The target was a YkgJ family cysteine cluster protein from a Candidatus Bathyarchaeota archaeon: MGSFTLTGFKFFYPENIKWTCKRCSNCCRDMEVRSRHILLLPGEASRIAKISNMPKNKFSRKSEEGLYRYEILKVEGNCLFLMGHRCSIYDHRPLVCQFYPFTLESNGEALIISLGDPDCPGIGSGPKLMGGYFKVLASAALRFLRD

The starting design was a 79-residue minibinder: MRKVTMDDVKNMSAKQIVEVQKLVLEDMGEGNAIDAFLPGYENMSLKEARERFRELVELFIDDEEVQRVMLKYLKRVGQ

In silico complex, binder last:
């Protein structure tokens, strides 16, 4: 694992991963081998309510997992916001979607970026992800956590 | 070599500031990070574009290669 410190938080990240988005929409749907759970921070739920002009209970249910407080509803195993093969709120994607296929978890002392979905079709394709990629991704995550 | 500061974008439009950041991330080989770092970049406000640029500068403040790349694209886009 590689590591860096950003704004007083220590991050660990996986090394030697090639990845590019294949635009397969697997991040937005249940698959045979796993269910997708799109968790929302409180601020994310409020932002999505505003941009979609929907109250939170029309697109999410309460779900208490760590820092997350909501989960986006699904229709037949698909994220409510998946329209065809495109996310209708792409420009306002939740943190968990921005990280896909990676996850961010805390062990109490550091933040751990891990490969959460090794079956993502983009794994093994595209450029090797370097520490700069994970720094940029972590910076985006810290925006949501500071709020 | 001098370091990039917010003065380097004080006279730029939102579109120009976004374009600098996209070019920098692409030049670094981090093009896959653009959508996460610059969400909604096609319609980003000037205030948000400046905030994202501040974050990018701070993230790489001690990386001389990234600073050189930033200065290159600031000059190119600012013409």
């Amino acid at each position: 694992m590689g590591s860096f410190t950003l704004t007083g938080f220590k991050f660990f990240y996986p090394e030697n991963i090639k990845w590019t988005c294949k635009r397969c929409s697997n991040c937005c749907r249940d698959m045979e081998v796993r269910s997708r759970h799109i968790l929302l921070l409180p601020g994310e739920a409020s932002r999505i309510a505003k941009i979609s002009n929907m109250p939170k209970n029309k697109f999410s249910r309460k779900s208490e997992e760590g820092l997350y407080r909501y989960e986006i509803l699904k229709v037949e195993g698909n994220c409510l916001f998946l329209m065809g093969h495109r996310c209708s709120i792409y420009d306002h994607r939740p943190l968990v979607c921005q990280f896909y296929p990676f996850t961010l978890e805390s062990n109490g002392e550091a933040l751990i970026i891990s490969l959460g979905d090794p079956d993502c079709p983009g794994i093994g394709s595209g450029p090797k992800l370097m520490g700069g990629y994970f720094k940029v991704l972590a910076s985006a995550a810290l925006r949501f956590l500071r709020d | 070599m001098r370091k990039v500061t917010m003065d380097d974008v004080k006279n730029m439009s939102a579109k120009q500031i976004v374009e600098v950041q996209k070019l920098v991330l692409e030049d670094m080989g981090e093009g896959n990070a653009i959508d996460a770092f610059l969400p909604g970049y096609e319609n980003m406000s000037l205030k948000e574009a400046r905030e994202r640029f501040r974050e990018l500068v701070e993230l790489f403040i001690d990386d001389e290669e990234v600073q050189r790349v930033m200065l290159k694209y600031l000059k190119r886009v600012g013409q």

The site centred on a helical stretch of the target from Gly132 to Arg143, with Leu6, Trp19 and Tyr90 also taking part. The binder met it mainly through helices 2 and 3. All structures and binding changes here were predicted by computation, and none was observed experimentally. Each variant was made from the best design so far, called the template, and compared with it.

## Variant 1: D35G+K47E

Binder Asp35 in helix 2 lay against target Tyr90 and hydrogen-bonded to it, while Lys47 in helix 3 had no lasting contact. Predicted affinity was raised relative to the starting design, and this variant became the template.

Gly35 only grazed target Asp91 and Gln98, and Glu47 stayed off the interface, but binder Gly40 gained a backbone-to-backbone hydrogen bond with target Asp91. Removing the aspartate side chain may have let the backbone settle closer, though neither edit was tested alone.

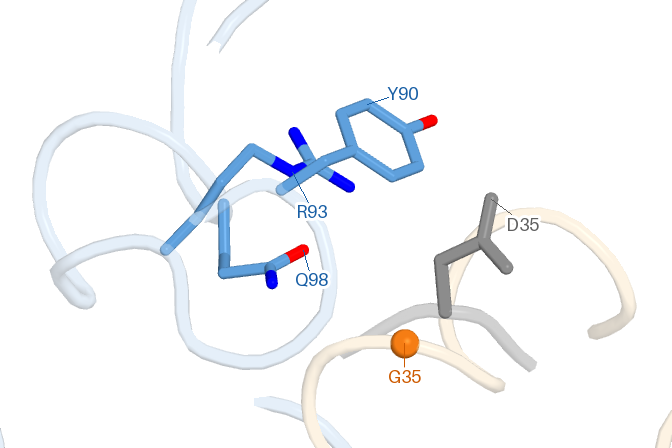
D35G beside target Tyr90, Arg93 and Gln98, with the old side chain in gray, the new residue in orange and target residues in blue. Here and below, any dashes link polar atoms that lie close in one sampled model; the text goes by what most predictions agree on, which may be fewer bonds.

## Variant 2: L25N+F37L

Binder Leu25 in helix 1 and Phe37 in helix 2 both rested on target Val136, and the Phe37 backbone hydrogen-bonded to target Arg143. This variant's computed binding was far weaker than the template's, so it was dropped.

No reliable binding arrangement emerged. Putting a polar residue and a smaller one around the valine plausibly eroded its hydrophobic cover, but either edit could have been responsible.

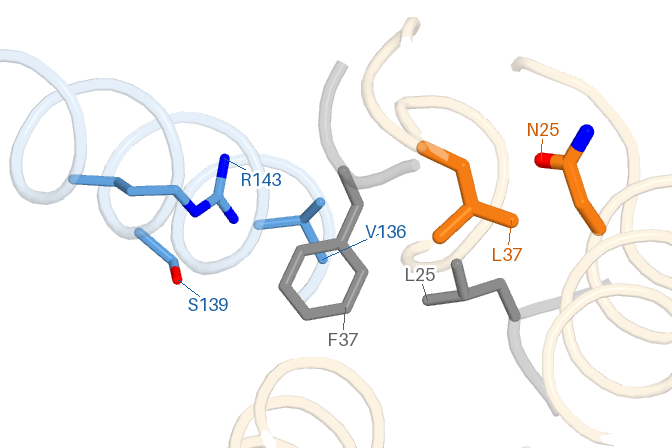
L25N+F37L with target Val136, Ser139 and Arg143.

## Variant 3: N32D

Binder Asn32 in helix 2 leaned on target Trp19. The N32D variant was predicted to engage the target more strongly than the template did, and was carried forward.

Asp32 kept that contact and added hydrogen bonds to target Thr20 and the backbone of Cys21. Aspartate is about the size of asparagine, but both of its terminal atoms accept hydrogen bonds, which probably suited the donors on this target loop.

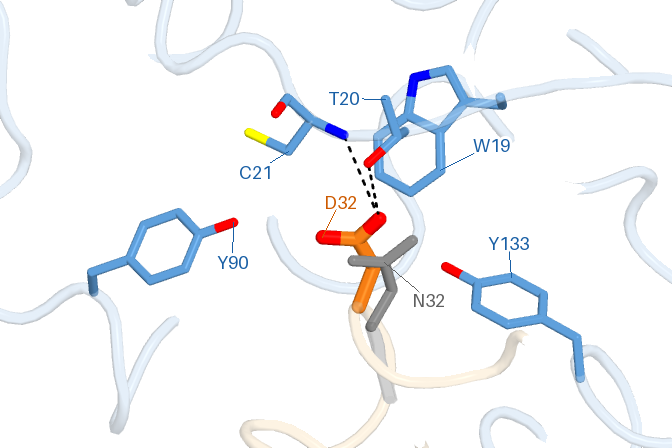
N32D near target Trp19, Thr20 and Cys21.

## Variant 4: D27E+F37M

Binder Asp27 in helix 1 made no persistent contact, while Phe37 touched target Val136 and bonded through its backbone to Arg143. Together the edits boosted modelled binding, and both entered the template.

Glu27 remained uninvolved, and Met37 kept the Val136 contact without the backbone bond. Flexible methionine may have fitted the valine more comfortably, but the contacts did not explain the gain or assign it to either edit.

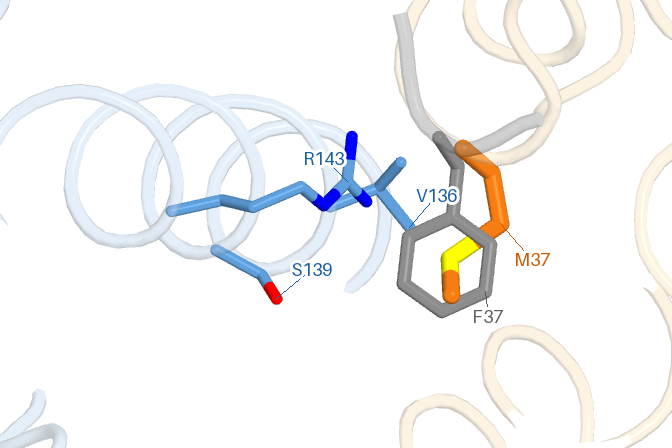
F37M with target Val136, Ser139 and Arg143.

## Variant 5: E42K

Glu42, in a binder loop, sat near the likewise negative target Asp91. Under E42K, predicted affinity held about steady, and the template kept its glutamate.

Lys42 lay against Asp91 and formed a salt bridge with it. Charge pairs exposed to water often contribute little, which may be why replacing an apparent repulsion with an attraction brought no clear benefit.

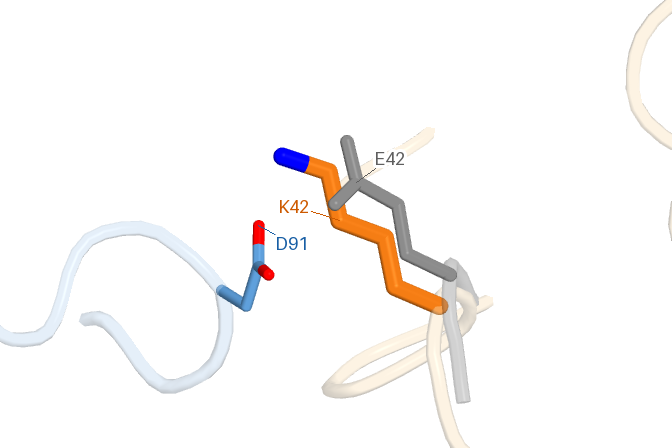
E42K beside target Asp91.

## Variant 6: G40A

The binder's loop residue Gly40 hydrogen-bonded to target Asp91, backbone to backbone. The model indicated that G40A greatly weakened the interface, and the edit was discarded.

The variant could not be placed on the target with confidence. Glycine permits close approaches and backbone angles that other residues resist, so even a methyl group may have been too much here.

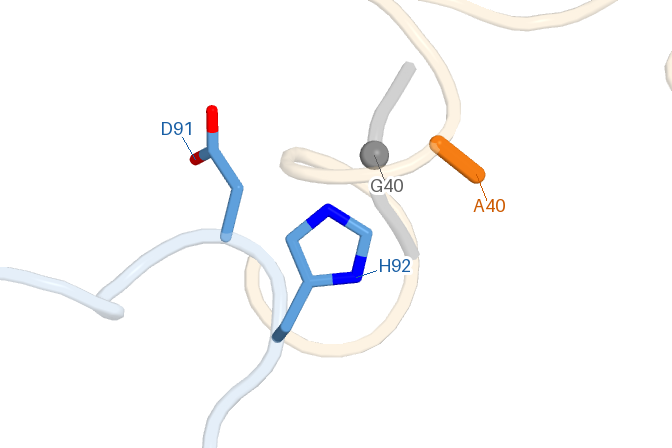
G40A laid onto the template's pose, with target Asp91 and His92.

## Variant 7: D32L

Binder Asp32 touched target Trp19 and Thr20 and hydrogen-bonded to Thr20 and the Cys21 backbone. With D32L, computed affinity was sharply lowered, so the template stood.

Leu32 contacted target Trp19, Thr20, Pro127 and Tyr133, but its side chain could form no hydrogen bonds. Binder Gly35 also lost the backbone bond it had by then made to target Gln98. Broader nonpolar contact apparently could not replace a specific polar anchor.

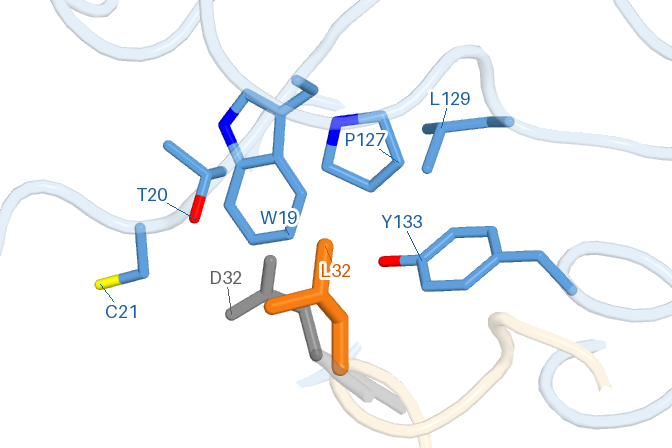
D32L among target Trp19, Thr20, Cys21, Pro127 and Tyr133.

## Variant 8: A36I

Binder Ala36 in helix 2 nestled against target Gln98, with backbone hydrogen bonds to Gln98 and Arg143. Binding of the A36I variant was predicted to be much weaker than the template's, and alanine stayed.

Ile36 reached target Tyr133, Val136 and Leu137 instead. Meanwhile binder Glu30, Gly35 and Phe60 lost contacts with target Gly132, Gln98 and Val136, respectively. The branched side chain probably acted as a wedge in a close-fitting spot.

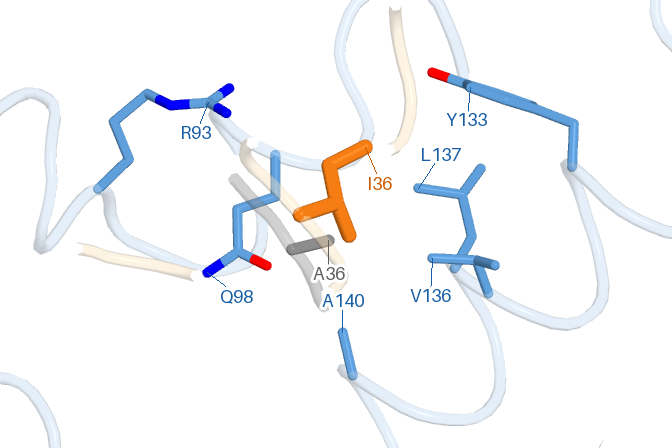
A36I with target Gln98, Tyr133, Val136 and Leu137.

## Variant 9: G40E

Binder Gly40 linked its loop to the backbone of target Asp91. The G40E variant was computed to engage the target far less strongly than the template, and was set aside.

No dependable pose was found. Repulsion from Asp91 could have contributed, but neutral alanine had fared similarly, making the loss of glycine the simpler explanation.

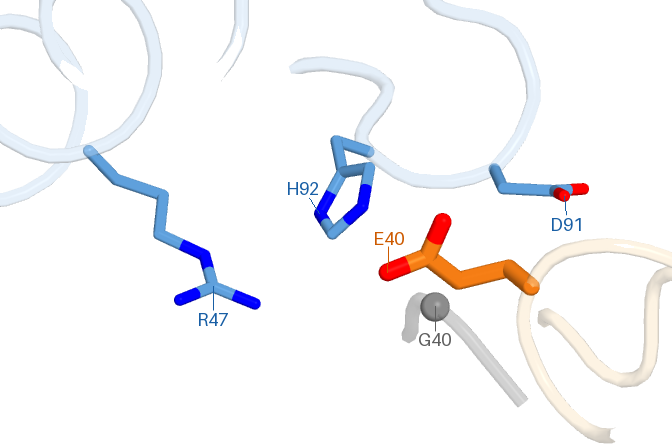
G40E superimposed on the template's pose, with target Arg47, Asp91 and His92.

## Variant 10: G35D+R68K

The backbone of binder Gly35 hydrogen-bonded to target Gln98, whereas Arg68 in helix 4 had no stable target partner. The pair severely reduced predicted binding and was not kept.

The binder's placement became uncertain. Aspartate crowding the close approach at position 35 seemed a likelier cause than the conservative R68K. However, the edits were not separated, and the starting design had accommodated Asp35.

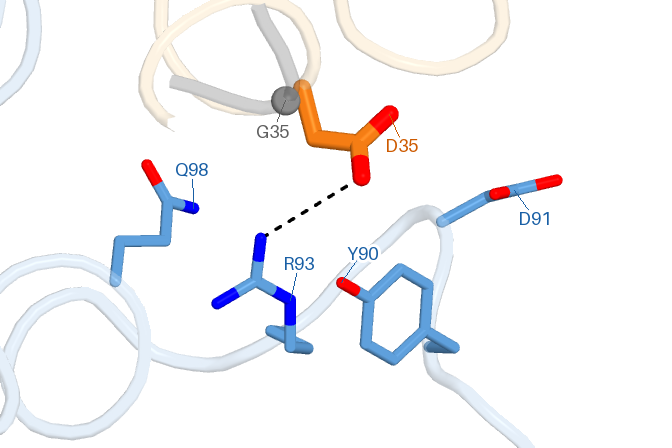
G35D near target Tyr90, Asp91, Arg93 and Gln98.

## Variant 11: E30W

Binder Glu30 in helix 2 lay over target Gly132 and Tyr133 and hydrogen-bonded to the Tyr133 backbone. Under E30W, expected affinity went up, giving a new template.

Trp30 gave up that bond but covered target Val136 as well as Gly132 and Tyr133, and binder Glu55 gained a hydrogen bond to target Ser139. A glycine leaves a flat patch on a helix, and the broad indole ring probably covered this one better than glutamate had.

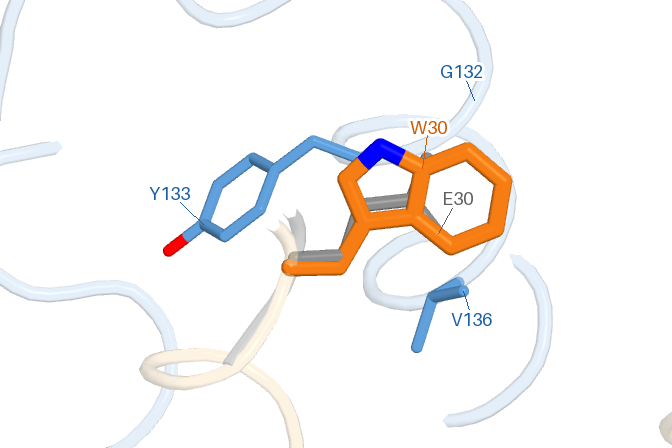
E30W against target Gly132, Tyr133 and Val136.

## Variant 12: W30L+R52E

Binder Trp30 covered target Gly132, Tyr133 and Val136, while Arg52 in helix 3 lay against target Arg143 despite their shared charge. According to the model, these edits weakened the interface substantially, and neither was retained.

Glu52 formed a salt bridge with Arg143, but the binder shifted. Leu30 met target Tyr133, Val136 and Leu137, binder Met28 reached target Met130, Gly132 and Val136, and binder Asp32 let go of target Trp19 and Thr20. Disturbing that anchor probably outweighed the new contacts, whichever edit caused the shift.

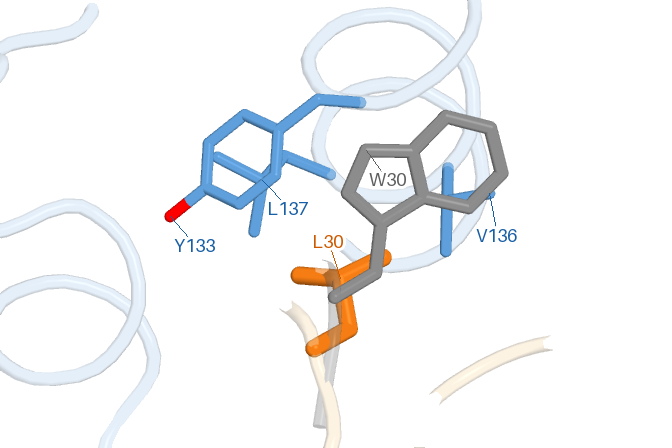
W30L with target Tyr133, Val136 and Leu137, the old binder laid onto the new pose.

## Variant 13: D32L+E42Q

Binder Asp32 held the target loop from Trp19 to Cys21, and binder Glu42 sat near target Asp91. Predicted affinity was lowered relative to the template, which remained unchanged.

Leu32 touched only Trp19, and Gln42 just brushed Asp91. The missing hydrogen bonds were again the likely cost. The drop was milder than with D32L alone, but the template had changed in between, so E42Q could not be credited.

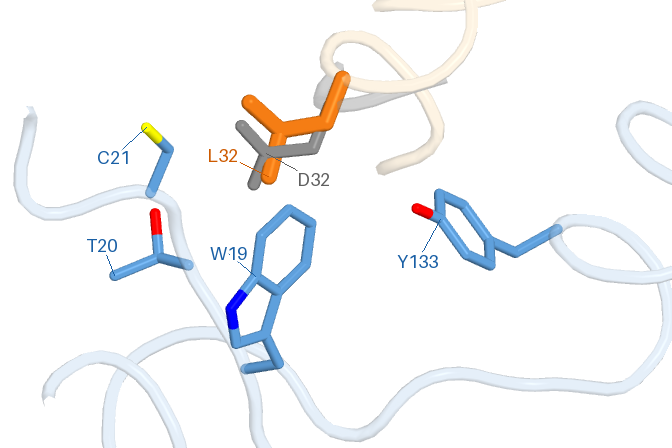
D32L with target Trp19, Thr20, Cys21 and Tyr133.

## Variant 14: A36M

Binder Ala36 sat against target Gln98, its backbone bonded to Gln98 and Arg143. Modelled binding for A36M was weaker than the template's, and the edit was dropped.

Met36 kept the Gln98 bond and contacted target Leu95, Gln98, Phe99, Leu137, Ala140 and Ala141. However, its Arg143 bond disappeared, as did the backbone bonds from binder Gly35 and Gly40 and the contact between binder Ala33 and target Val136. As with isoleucine, extra bulk seemed to gain local packing at its neighbours' expense.

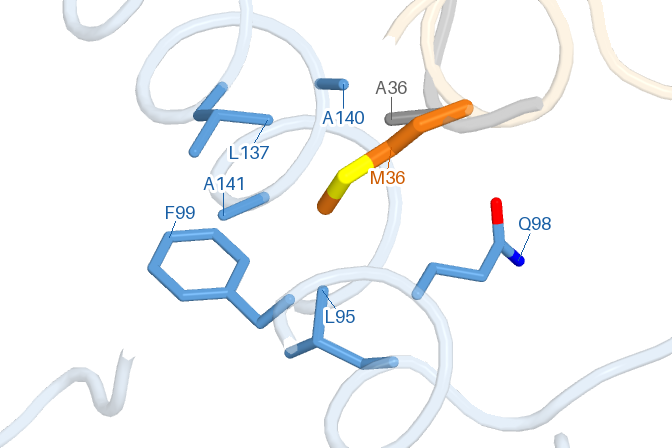
A36M among target Leu95, Gln98, Phe99, Leu137, Ala140 and Ala141.

## Variant 15: R52Q+F60L

In binder helix 3, Arg52 touched target Arg143, and Phe60 rested on target Gly132, Lys135 and Val136. The variant was predicted to engage the target far less strongly than the template, and went no further.

Gln52 had no lasting contact, and Leu60 reached only Gly132. Binder Trp30 lost target Val136, while binder Asp32 lost target Thr20 and gained a backbone bond to Arg93. The smaller side chains may have loosened the interface broadly, though this pair alone could not show which mattered.

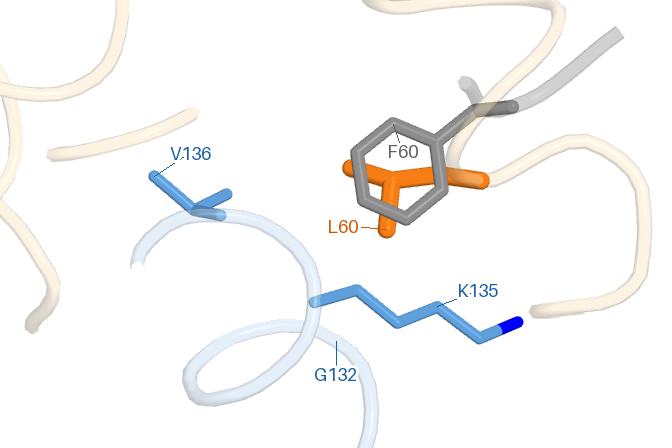
F60L beside target Gly132, Lys135 and Val136.

## Variant 16: F60L

Here binder Phe60, which spanned target Gly132, Lys135 and Val136, was edited by itself. F60L greatly reduced computed binding, and the template was kept.

No trustworthy pose remained. This edit was therefore enough for a large predicted loss without R52Q, probably because leucine lacked the reach and flat face of the aromatic ring.

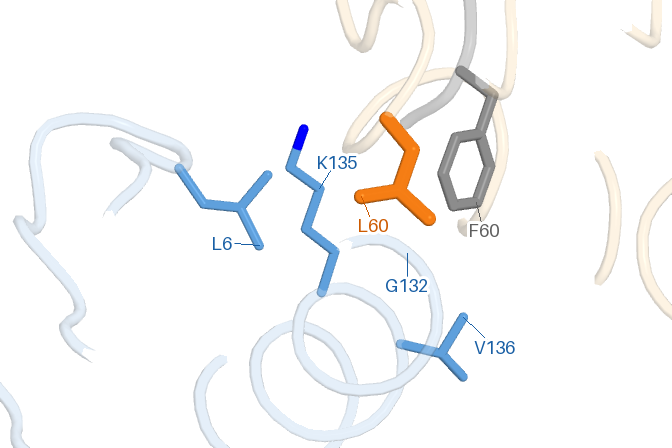
F60L with target Leu6, Gly132, Lys135 and Val136.

## The resulting design

The best design was variant 11, carrying D27E+E30W+N32D+D35G+F37M+K47E. It was predicted to bind far better than the starting design, with a confidently modelled interface.

Its sequence was: MRKVTMDDVKNMSAKQIVEVQKLVLEEMGWGDAIGAMLPGYENMSLEEARERFRELVELFIDDEEVQRVMLKYLKRVGQ

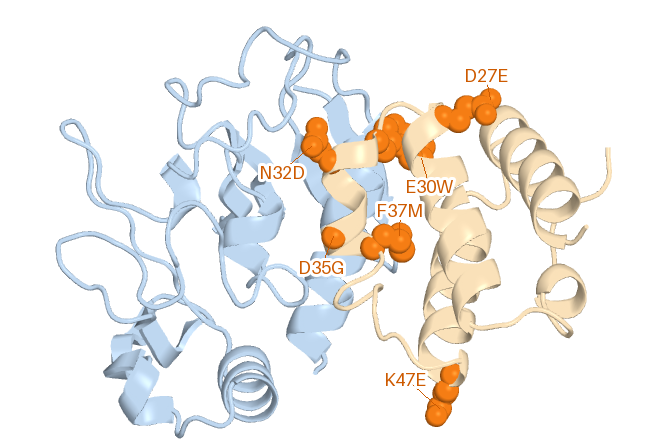
The whole final complex, with the target in pale blue, the binder in pale orange and side chains that differ from the start as orange spheres.

## What this target wanted

The predictions favored hydrophobic cover around target Gly132, Tyr133 and Val136, with aromatic rings at binder positions 30 and 60, supported by Ala33, Met37 and Leu59. The target's Thr20 and Cys21 called for a hydrogen-bond acceptor, supplied by binder Asp32. Binder Glu55 paired with target Ser139 and Arg143, although it was never varied.

Near target Asp91 and Gln98, the predictions favored very small residues, with binder Gly35, Ala36 and Gly40 letting the backbone make the hydrogen bonds. They argued against added bulk at those positions and against leucine at 32 or 60. Variants with new salt bridges from binder position 42 or 52 brought no predicted gain, and extra contacts did not pay when the existing polar anchors were lost.